Biochemist: The target is dCTP deaminase from a Planctomycetota bacterium.

Its sequence is: MILSKEQILEELESGRLLIDPFDPSLVGAASVDLTVSRYFRRLSLHGGPIDVRQEADYRDYSELVEVAEDGCIEVNPRETILGITREQVGLPDNLCGWFEGRSRFARLGLLVHISAGFMQPGTRNNQVLEISNMAPRPLRLFPGTPLCQFIFQRTAGNTRHQGRYTRQTIDDFRGTSAGPAKT

The starting minibinder is: GNKEEAERLFRALKELVRRLRGNPRAERIERRYKEALRYFERNGFLDERAMRKLRQFKALLKEYLENQ

This is the structural model for those sequences.
Amino acid sequence: MILSKEQILEELESGRLLIDPFDPSLVGAASVDLTVSRYFRRLSLHGGPIDVRQEADYRDYSELVEVAEDGCIEVNPRETILGITREQVGLPDNLCGWFEGRSRFARLGLLVHISAGFMQPGTRNNQVLEISNMAPRPLRLFPGTPLCQFIFQRTAGNTRHQGRYTRQTIDDFRGTSAGPAKT
Amino acid sequence: GNKEEAERLFRALKELVRRLRGNPRAERIERRYKEALRYFERNGFLDERAMRKLRQFKALLKEYLENQ
């Protein structure tokens, strides 16, 4: 079952669901909006083909771009970049999550994920966004904009996932495949 | 440090719950933060996850107060 606002609030009030930082005004009817941080990565244009193997790491094939809090980043037509949410989301073992865009931004030609919009139960991370511009004009993204919405669904029973990115933070996104950035 | 922030959070939570007396959502939060308060009184510290929960509770209570 997808959680309605009242059920999202119940999970937040118990502390089973954790969103940090948390802005209650971002809780919608059946979702929570998440905001983009000031940290992005442009996919590298140089080098040979990327071998899509299990050990591939996106940080090896992209360059970090940090913008000022009052600045922006331009996404060129047909370009895909990476962003990361300000919010860390921690799911209990009986909730999974889904990203969706928001129609307001999607109608400008903005995608916020390619095909990896599912968050496994027990995950606690900042969410990496695969931001693509399908419009014929550049799009400017501003840190703090609620670019996406997160939808919560109960699993049948309890389970938890372990994987490379289940605990990924902004510092990990800023770092290299060898380790997180020093803060 | 974290001890001072925890003390500030507990004071704020107590006041917000008082102003929301009778609100079932505030009562649910009160039960949860009092568990953390008892732990803090015994041990003198809270871990980072507990601190994040208290900040979330504070944000929820402020929103409920503004919308009552």
């Amino acid at each position: 079952m997808i959680l309605s606002k009242e059920q999202i609030l119940e999970e937040l009030e118990s502390g089973r669901l954790l969103i940090d930082p948390f802005d209650p005004s971002l809780v919608g009817a059946a979702s929570v909006d998440l905001t983009v941080s000031r940290y992005f990565r442009r996919l590298s244009l140089h080098g040979g083909p990327i071998d899509v193997r299990q050990e591939a790491d996106y940080r090896d094939y992209s360059e970090l771009v940090e913008v000022a809090e009052d600045g922006c980043i331009e996404v060129n037509p047909r370009e895909t970049i990476l962003g990361i949410t300000r919010e860390q989301v921690g799911l209990p073992d009986n909730l999974c999550g889904w990203f969706e865009g928001r129609s307001r931004f999607a109608r400008l030609g903005l995608l916020v994920h390619i095909s990896a919009g599912f968050m496994q139960p027990g995950t606690r991370n900042n969410q990496v966004l695969e931001i693509s511009n399908m419009a014929p004009r550049p799009l400017r993204l501003f840190p703090g904009t609620p670019l996406c919405q997160f939808i919560f669904q109960r699993t049948a029973g309890n389970t938890r996932h372990q994987g490379r990115y289940t605990r990924q933070t902004i510092d990990d996104f800023r770092g290299t495949s060898a380790g997180p950035a020093k803060t | 440090g974290n001890k001072e922030e925890a003390e500030r959070l507990f004071r704020a939570l107590k006041e917000l719950v008082r102003r929301l007396r009778g609100n079932p959502r505030a009562e649910r939060i009160e039960r949860r933060y009092k568990e953390a308060l008892r732990y803090f009184e015994r041990n003198g510290f809270l871990d980072e996850r507990a601190m994040r929960k208290l900040r979330q509770f504070k944000a929820l209570l402020k929103e409920y107060l503004e919308n009552q």

Structural biologist: Every structure and binding outcome here is computed, not measured.

Biochemist: Binder Leu60 rests against target Leu12, Glu13 and Phe22, and binder Glu63 against target Pro24. Does Leu60 to Phe with Glu63 to Tyr favour or disfavour binding?

Structural biologist: It strongly disfavours predicted binding, so the starting design stays. Both rings keep the old contacts, and Phe60 also reaches target Leu9, but binder Arg25 loses its salt bridge to target Glu6. The extra bulk may shift how the binder sits, though neither mutation can be blamed alone.

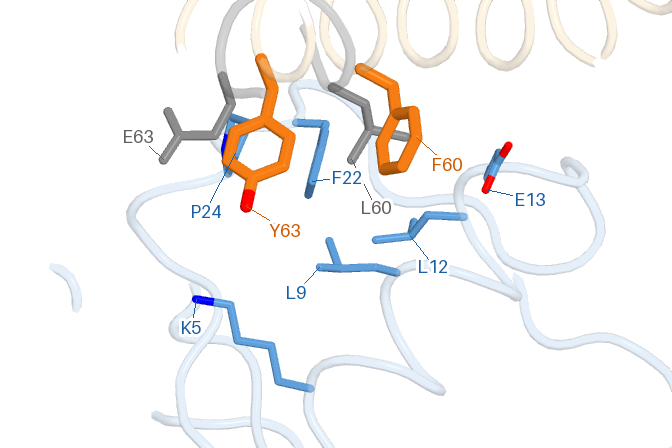
Leu60 to Phe and Glu63 to Tyr, with old side chains in gray, new ones in orange, and target residues including Leu12, Phe22 and Pro24 in blue. Dashes in these pictures mark polar contacts in a single prediction; the text follows the consensus of the predictions, so the two can differ.

Biochemist: Binder Arg32 touches target Ser14, near the like charge of target Arg16, and binder Ala59 touches target Pro24. Does the mutant with Arg32 to Ala and Ala59 to Ile lose affinity?

Structural biologist: Yes, much of the predicted affinity is lost, and no reliable bound arrangement emerges. Trimming the arginine may remove useful packing, or the branched isoleucine may crowd the proline; this pair cannot tell us which.

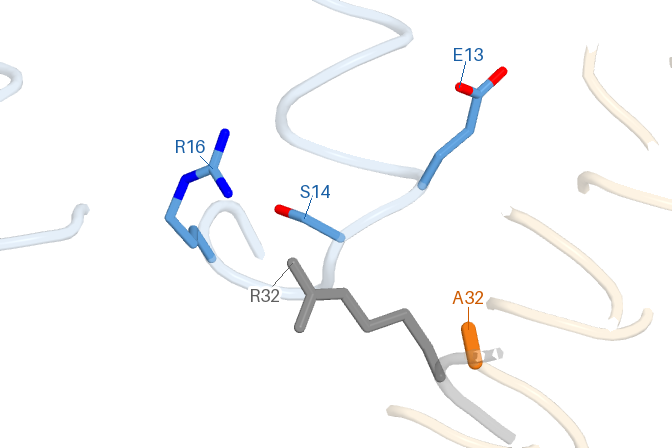
Arg32 to Ala, overlaid on the earlier pose, with target Glu13, Ser14 and Arg16.

Biochemist: Phe45, in a binder loop, makes no lasting contact with the target. After Phe45 to Gly, how well does the binder bind?

Structural biologist: Better than before, the prediction says, making this the best design so far. Gly45 makes no lasting contact either, but the interface rearranges. Binder Arg28 gains a salt bridge to target Glu6 and contact with Glu10, binder Tyr64 reaches target Leu9, and binder Arg25 and Ile29 leave target Glu13. Glycine allows backbone angles that other residues resist, so the loop may let the helices settle differently.

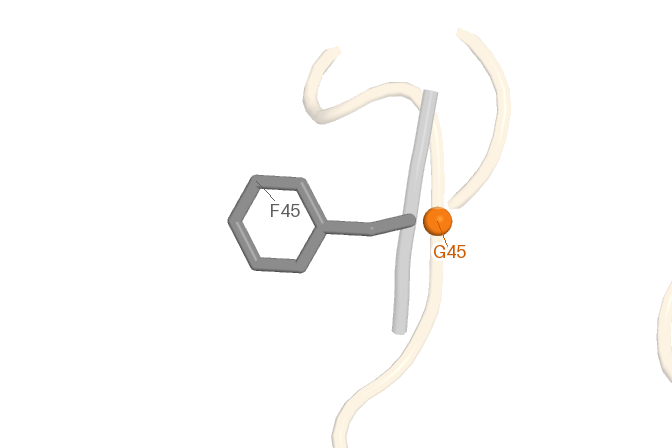
Phe45 to Gly, with the old binder overlaid on the new pose and no target residue near enough to draw.

Biochemist: We keep Gly45, then. Lys53, in the binder's third helix, lies against Gly15 in a target loop. What happens to binding with Lys53 to Ile?

Structural biologist: Predicted binding drops sharply, and the binder has no dependable placement. Isoleucine removes the charge and branches next to the backbone, so it may fit this loop less easily than a flexible lysine.

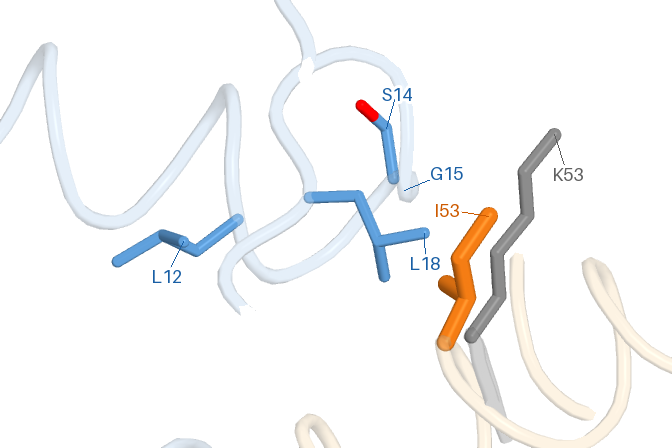
Lys53 to Ile, overlaid on the earlier pose, with target Leu12, Ser14, Gly15 and Leu18.

Biochemist: Binder Gln56 hydrogen-bonds to the target backbone at Leu12, Leu17 and Ile19, nestling among target Leu12, Leu18 and Phe22. Binder Phe57 touches target Glu13. Does Gln56 to Ala with Phe57 to Met give a stronger binder than the best design so far?

Structural biologist: No, it is predicted to be far weaker, with no convincing complex. Glutamine's amide can both donate and accept hydrogen bonds, which suits exposed backbone, whereas alanine's methyl does neither. That is a plausible cause, but Met57 may contribute.

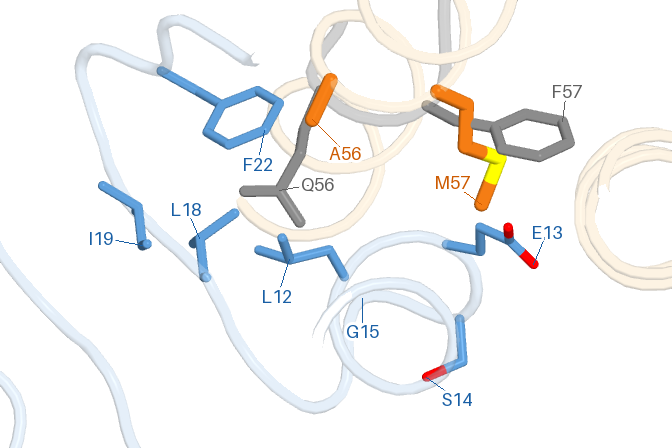
Gln56 to Ala and Phe57 to Met, overlaid on the earlier pose, with target residues including Leu12, Glu13, Ile19 and Phe22.

Biochemist: Back to binder Lys53, beside target Gly15. Does Lys53 to Phe disrupt association?

Structural biologist: Yes, modelled association is severely disrupted, leaving no trustworthy contacts to describe. A rigid, uncharged ring is apparently no substitute for lysine against this loop.

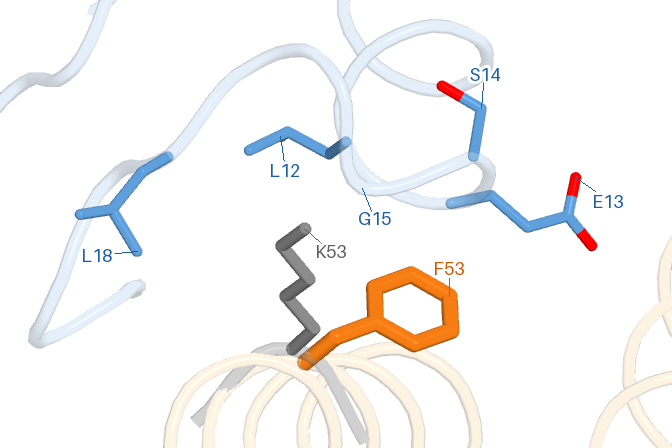
Lys53 to Phe, with target residues including Ser14, Gly15 and Leu18.

Biochemist: Arg25, in a binder loop, forms a salt bridge with target Glu6. Does Arg25 to Phe favour or disfavour binding?

Structural biologist: It heavily disfavours computed binding, and the binder's position becomes uncertain. This target helix displays Glu6, Glu10 and Glu13, an acidic face that probably suits arginine much better than a neutral ring.

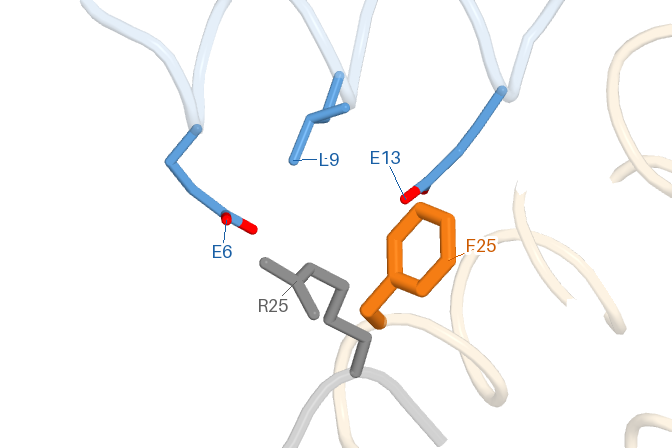
Arg25 to Phe, overlaid on the earlier pose, with target Glu6, Leu9 and Glu13.

Biochemist: Lys53 to Asn changes the binder's contact with target Gly15 to a short polar residue. Does this mutant lose affinity?

Structural biologist: Yes, a large loss is predicted, again without a well-defined complex. Polarity alone does not suffice. Isoleucine, phenylalanine and asparagine all lack lysine's long, flexible chain and positive charge, so either feature may matter, although the glycine contact alone does not explain such sensitivity.

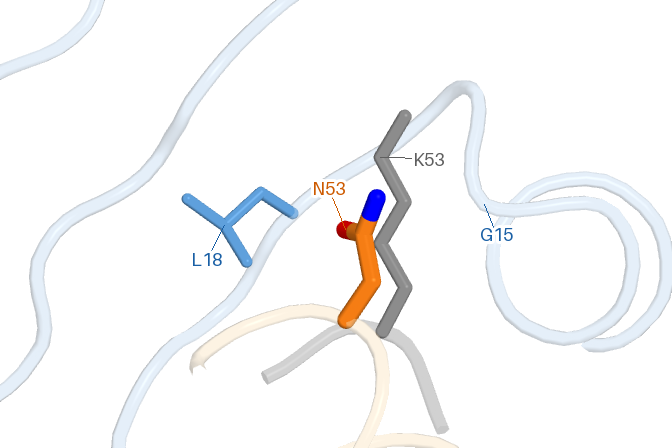
Lys53 to Asn, with target Gly15 and Leu18.

Biochemist: Binder Gln56 hydrogen-bonds to the target backbone, while binder Tyr64 lies against target Leu9 and Glu13 and hydrogen-bonds to the latter. How well does the binder bind after Gln56 to Ser and Tyr64 to Glu?

Structural biologist: Much less well, by prediction, and it cannot be placed with confidence. Serine is probably too short to reproduce glutamine's bonds, and Glu64 would bring a negative charge toward target Glu13. Either or both could be responsible.

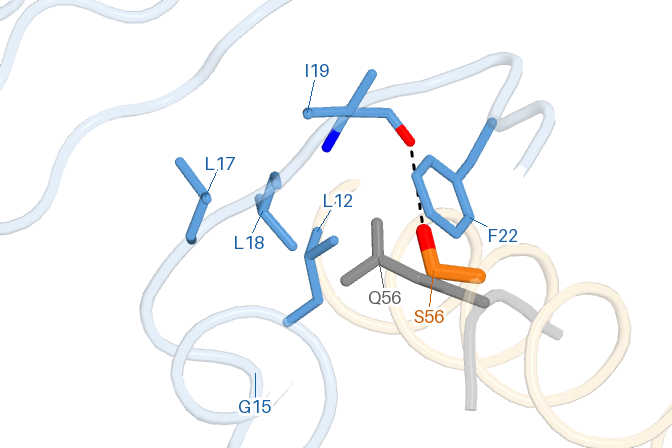
Gln56 to Ser, with target residues including Leu12, Leu17, Ile19 and Phe22.

Biochemist: Binder Glu63, on the third helix, touches target Pro24. What happens to binding with Glu63 to Trp?

Structural biologist: Predicted binding increases, and this becomes the best design so far. Trp63 keeps the proline contact, and its broad aromatic face probably packs better against that ring. Elsewhere, binder Arg25 gains contact with target Leu9 and a salt bridge to Glu13, while binder Arg28 lets go of target Glu6 and Glu10.

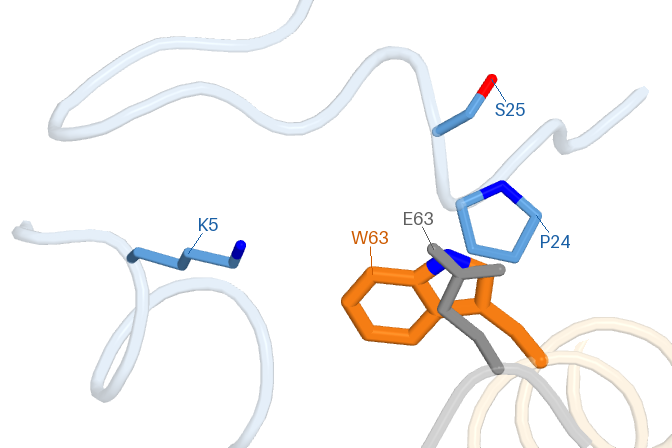
Glu63 to Trp, with target Lys5, Pro24 and Ser25.

Biochemist: Binder Arg25 now pairs with target Glu6 and Glu13, and binder Trp63 sits on target Pro24. Is the mutant with Arg25 to Glu and Trp63 to Tyr stronger than the best design so far?

Structural biologist: No, it is computed to be much weaker. Glu25 still touches target Glu13, but both salt bridges are gone. Tyr63 stays on the proline and adds a hydrogen bond to target Lys5. Repulsion from the acidic helix is a likely cause, though the smaller ring may also cost something.

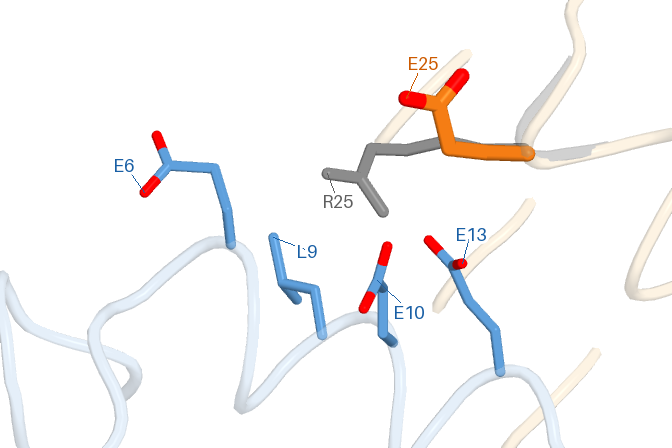
Arg25 to Glu, with target Glu6, Leu9, Glu10 and Glu13.

Biochemist: Arg49, in the binder's third helix, touches target Leu18 and lies near the positive target Arg124. Does Arg49 to Ile disrupt association?

Structural biologist: No, predicted association is about the same, and Arg49 stays. Ile49 leans on target Arg124 without the charge conflict. Perhaps that repulsion is mild, or relieving it is offset by the lost contact with target Leu18.

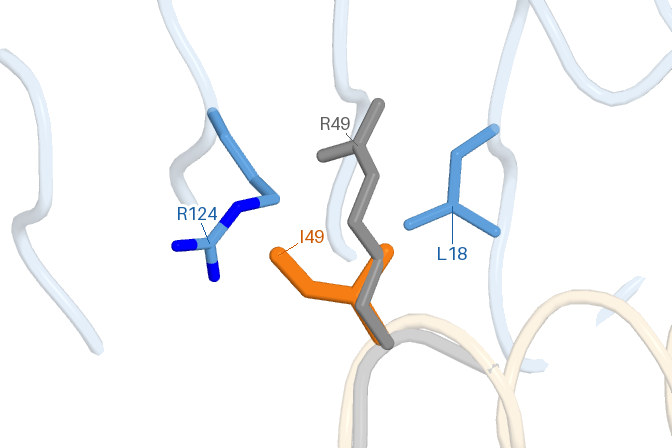
Arg49 to Ile, with target Leu18 and Arg124.

Biochemist: Binder Arg25 bridges target Glu6 and Glu13, and binder Leu60 fits against target Leu12, Glu13 and Phe22. Does Arg25 to Ala with Leu60 to Phe favour or disfavour binding?

Structural biologist: It greatly disfavours modelled binding, and no clear binding mode remains. Alanine cannot make the salt bridges, and phenylalanine may overfill leucine's space. Both mutants carrying Phe60 fare badly, but each has a second mutation, so the case against that ring is only suggestive.

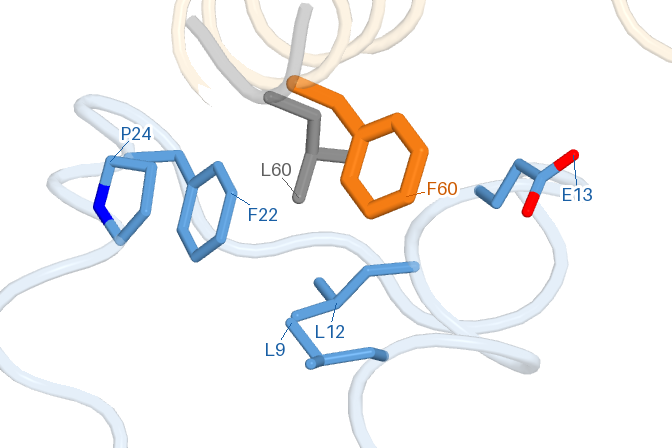
Leu60 to Phe, with target residues including Leu9, Leu12, Glu13 and Phe22.

Biochemist: On the binder's third helix, Lys58 has no persistent target contact, and Ala59 touches target Pro24. Does Lys58 to Tyr with Ala59 to Leu cost affinity?

Structural biologist: No, the mutant gains predicted affinity and becomes the best design so far. Leu59 contacts target Phe22, while Tyr58 finds no steady partner. Binder Arg28 regains target Glu6 and Glu10 as binder Arg25 leaves target Leu9 and Glu13. Hydrophobic packing by the leucine could explain the gain, but an indirect effect of Tyr58 cannot be excluded.

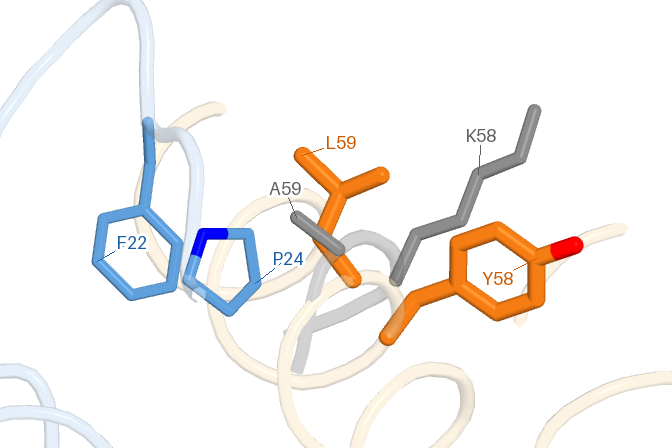
Ala59 to Leu and Lys58 to Tyr, with target Phe22 and Pro24.

Biochemist: Arg28, in the binder's second helix, forms salt bridges with target Glu6 and Glu13 and touches Glu10. Binder Arg52 pairs with target Asp20 and touches Leu18. After Arg28 to Met and Arg52 to Lys, how well does it bind?

Structural biologist: It is expected to bind less well. Lys52 keeps the salt bridge and packing, whereas Met28 retains only the contact with target Glu10. Losing charge at position 28 seems the likelier cause, even though binder Arg25 picks up target Glu13, but the two mutations are not separated.

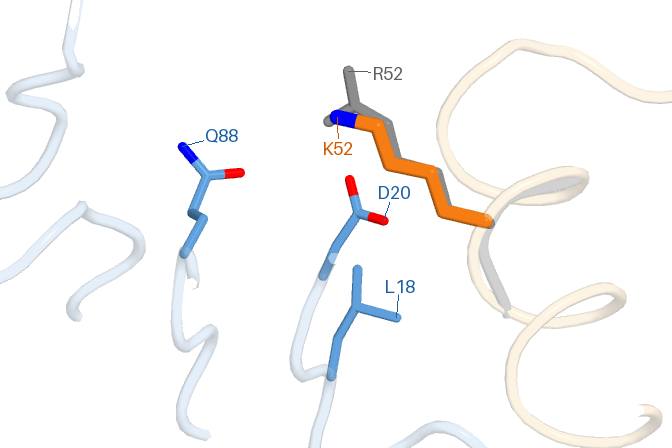
Arg52 to Lys, with target Leu18, Asp20 and Gln88.

Biochemist: Binder Phe57, on the third helix, rests on target Glu13. What happens to binding with Phe57 to Leu?

Structural biologist: Predicted binding decreases, so Phe57 stays. Leu57 still touches that glutamate, but binder Arg25 and Arg28 both lose their salt bridges to target Glu6, with Arg25 moving to target Leu9 and Glu13. The larger, flatter ring may help hold the binder in register with the acidic helix.

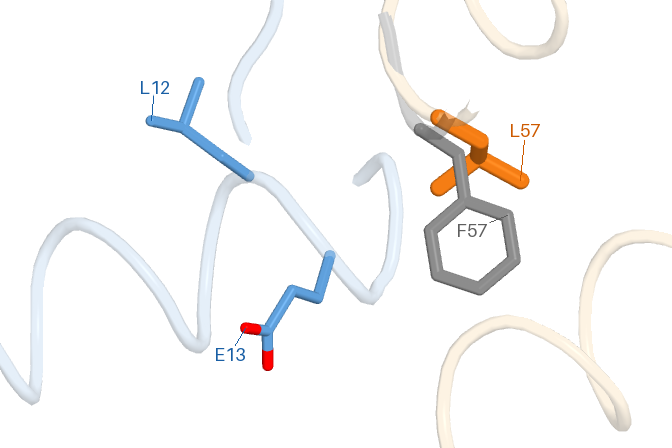
Phe57 to Leu, with target Leu12 and Glu13.

Biochemist: Which design is best overall?

Structural biologist: The one combining Phe45 to Gly, Lys58 to Tyr, Ala59 to Leu and Glu63 to Trp. It is predicted to bind far better than the starting design, with a confidently modelled interface.

Its sequence is: GNKEEAERLFRALKELVRRLRGNPRAERIERRYKEALRYFERNGGLDERAMRKLRQFYLLLKWYLENQ

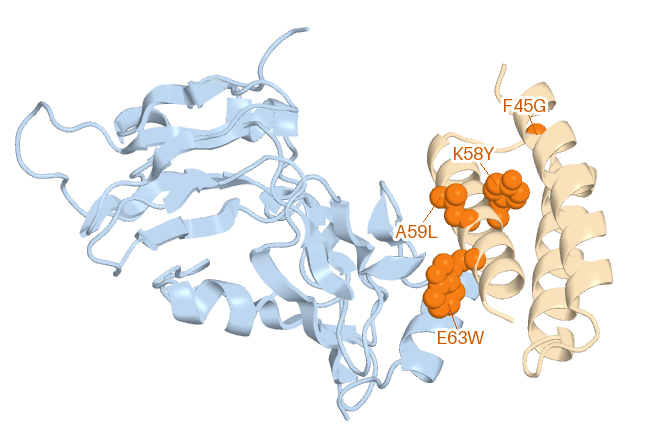
The whole final complex, with the target in pale blue, the binder in pale orange and side chains that differ from the start as orange spheres.

Biochemist: So what does this target want from a binder?

Structural biologist: The predictions favour positive side chains facing its acidic helix, with binder Arg25 and Arg28 covering target Glu6, Glu10 and Glu13 between them. Along the binder's third helix, the favoured design has a positive residue at 52 for target Asp20, lysine at 53 against target Gly15, and glutamine at 56 to bond with the target backbone. Beyond those comes hydrophobic and aromatic packing: binder Phe57 and Tyr64 on target Glu13, binder Leu59 and Leu60 around target Phe22, and binder Trp63 on target Pro24. Away from the interface, glycine is favoured at binder position 45, while position 49 accepts arginine or isoleucine.

The predictions argue against replacing binder Lys53, removing the charge of Arg25, or shrinking Phe57 to leucine. With less certainty, because those mutations come in pairs, they also discourage neutralising binder Arg28, shortening Gln56, enlarging Leu60 or making position 64 acidic.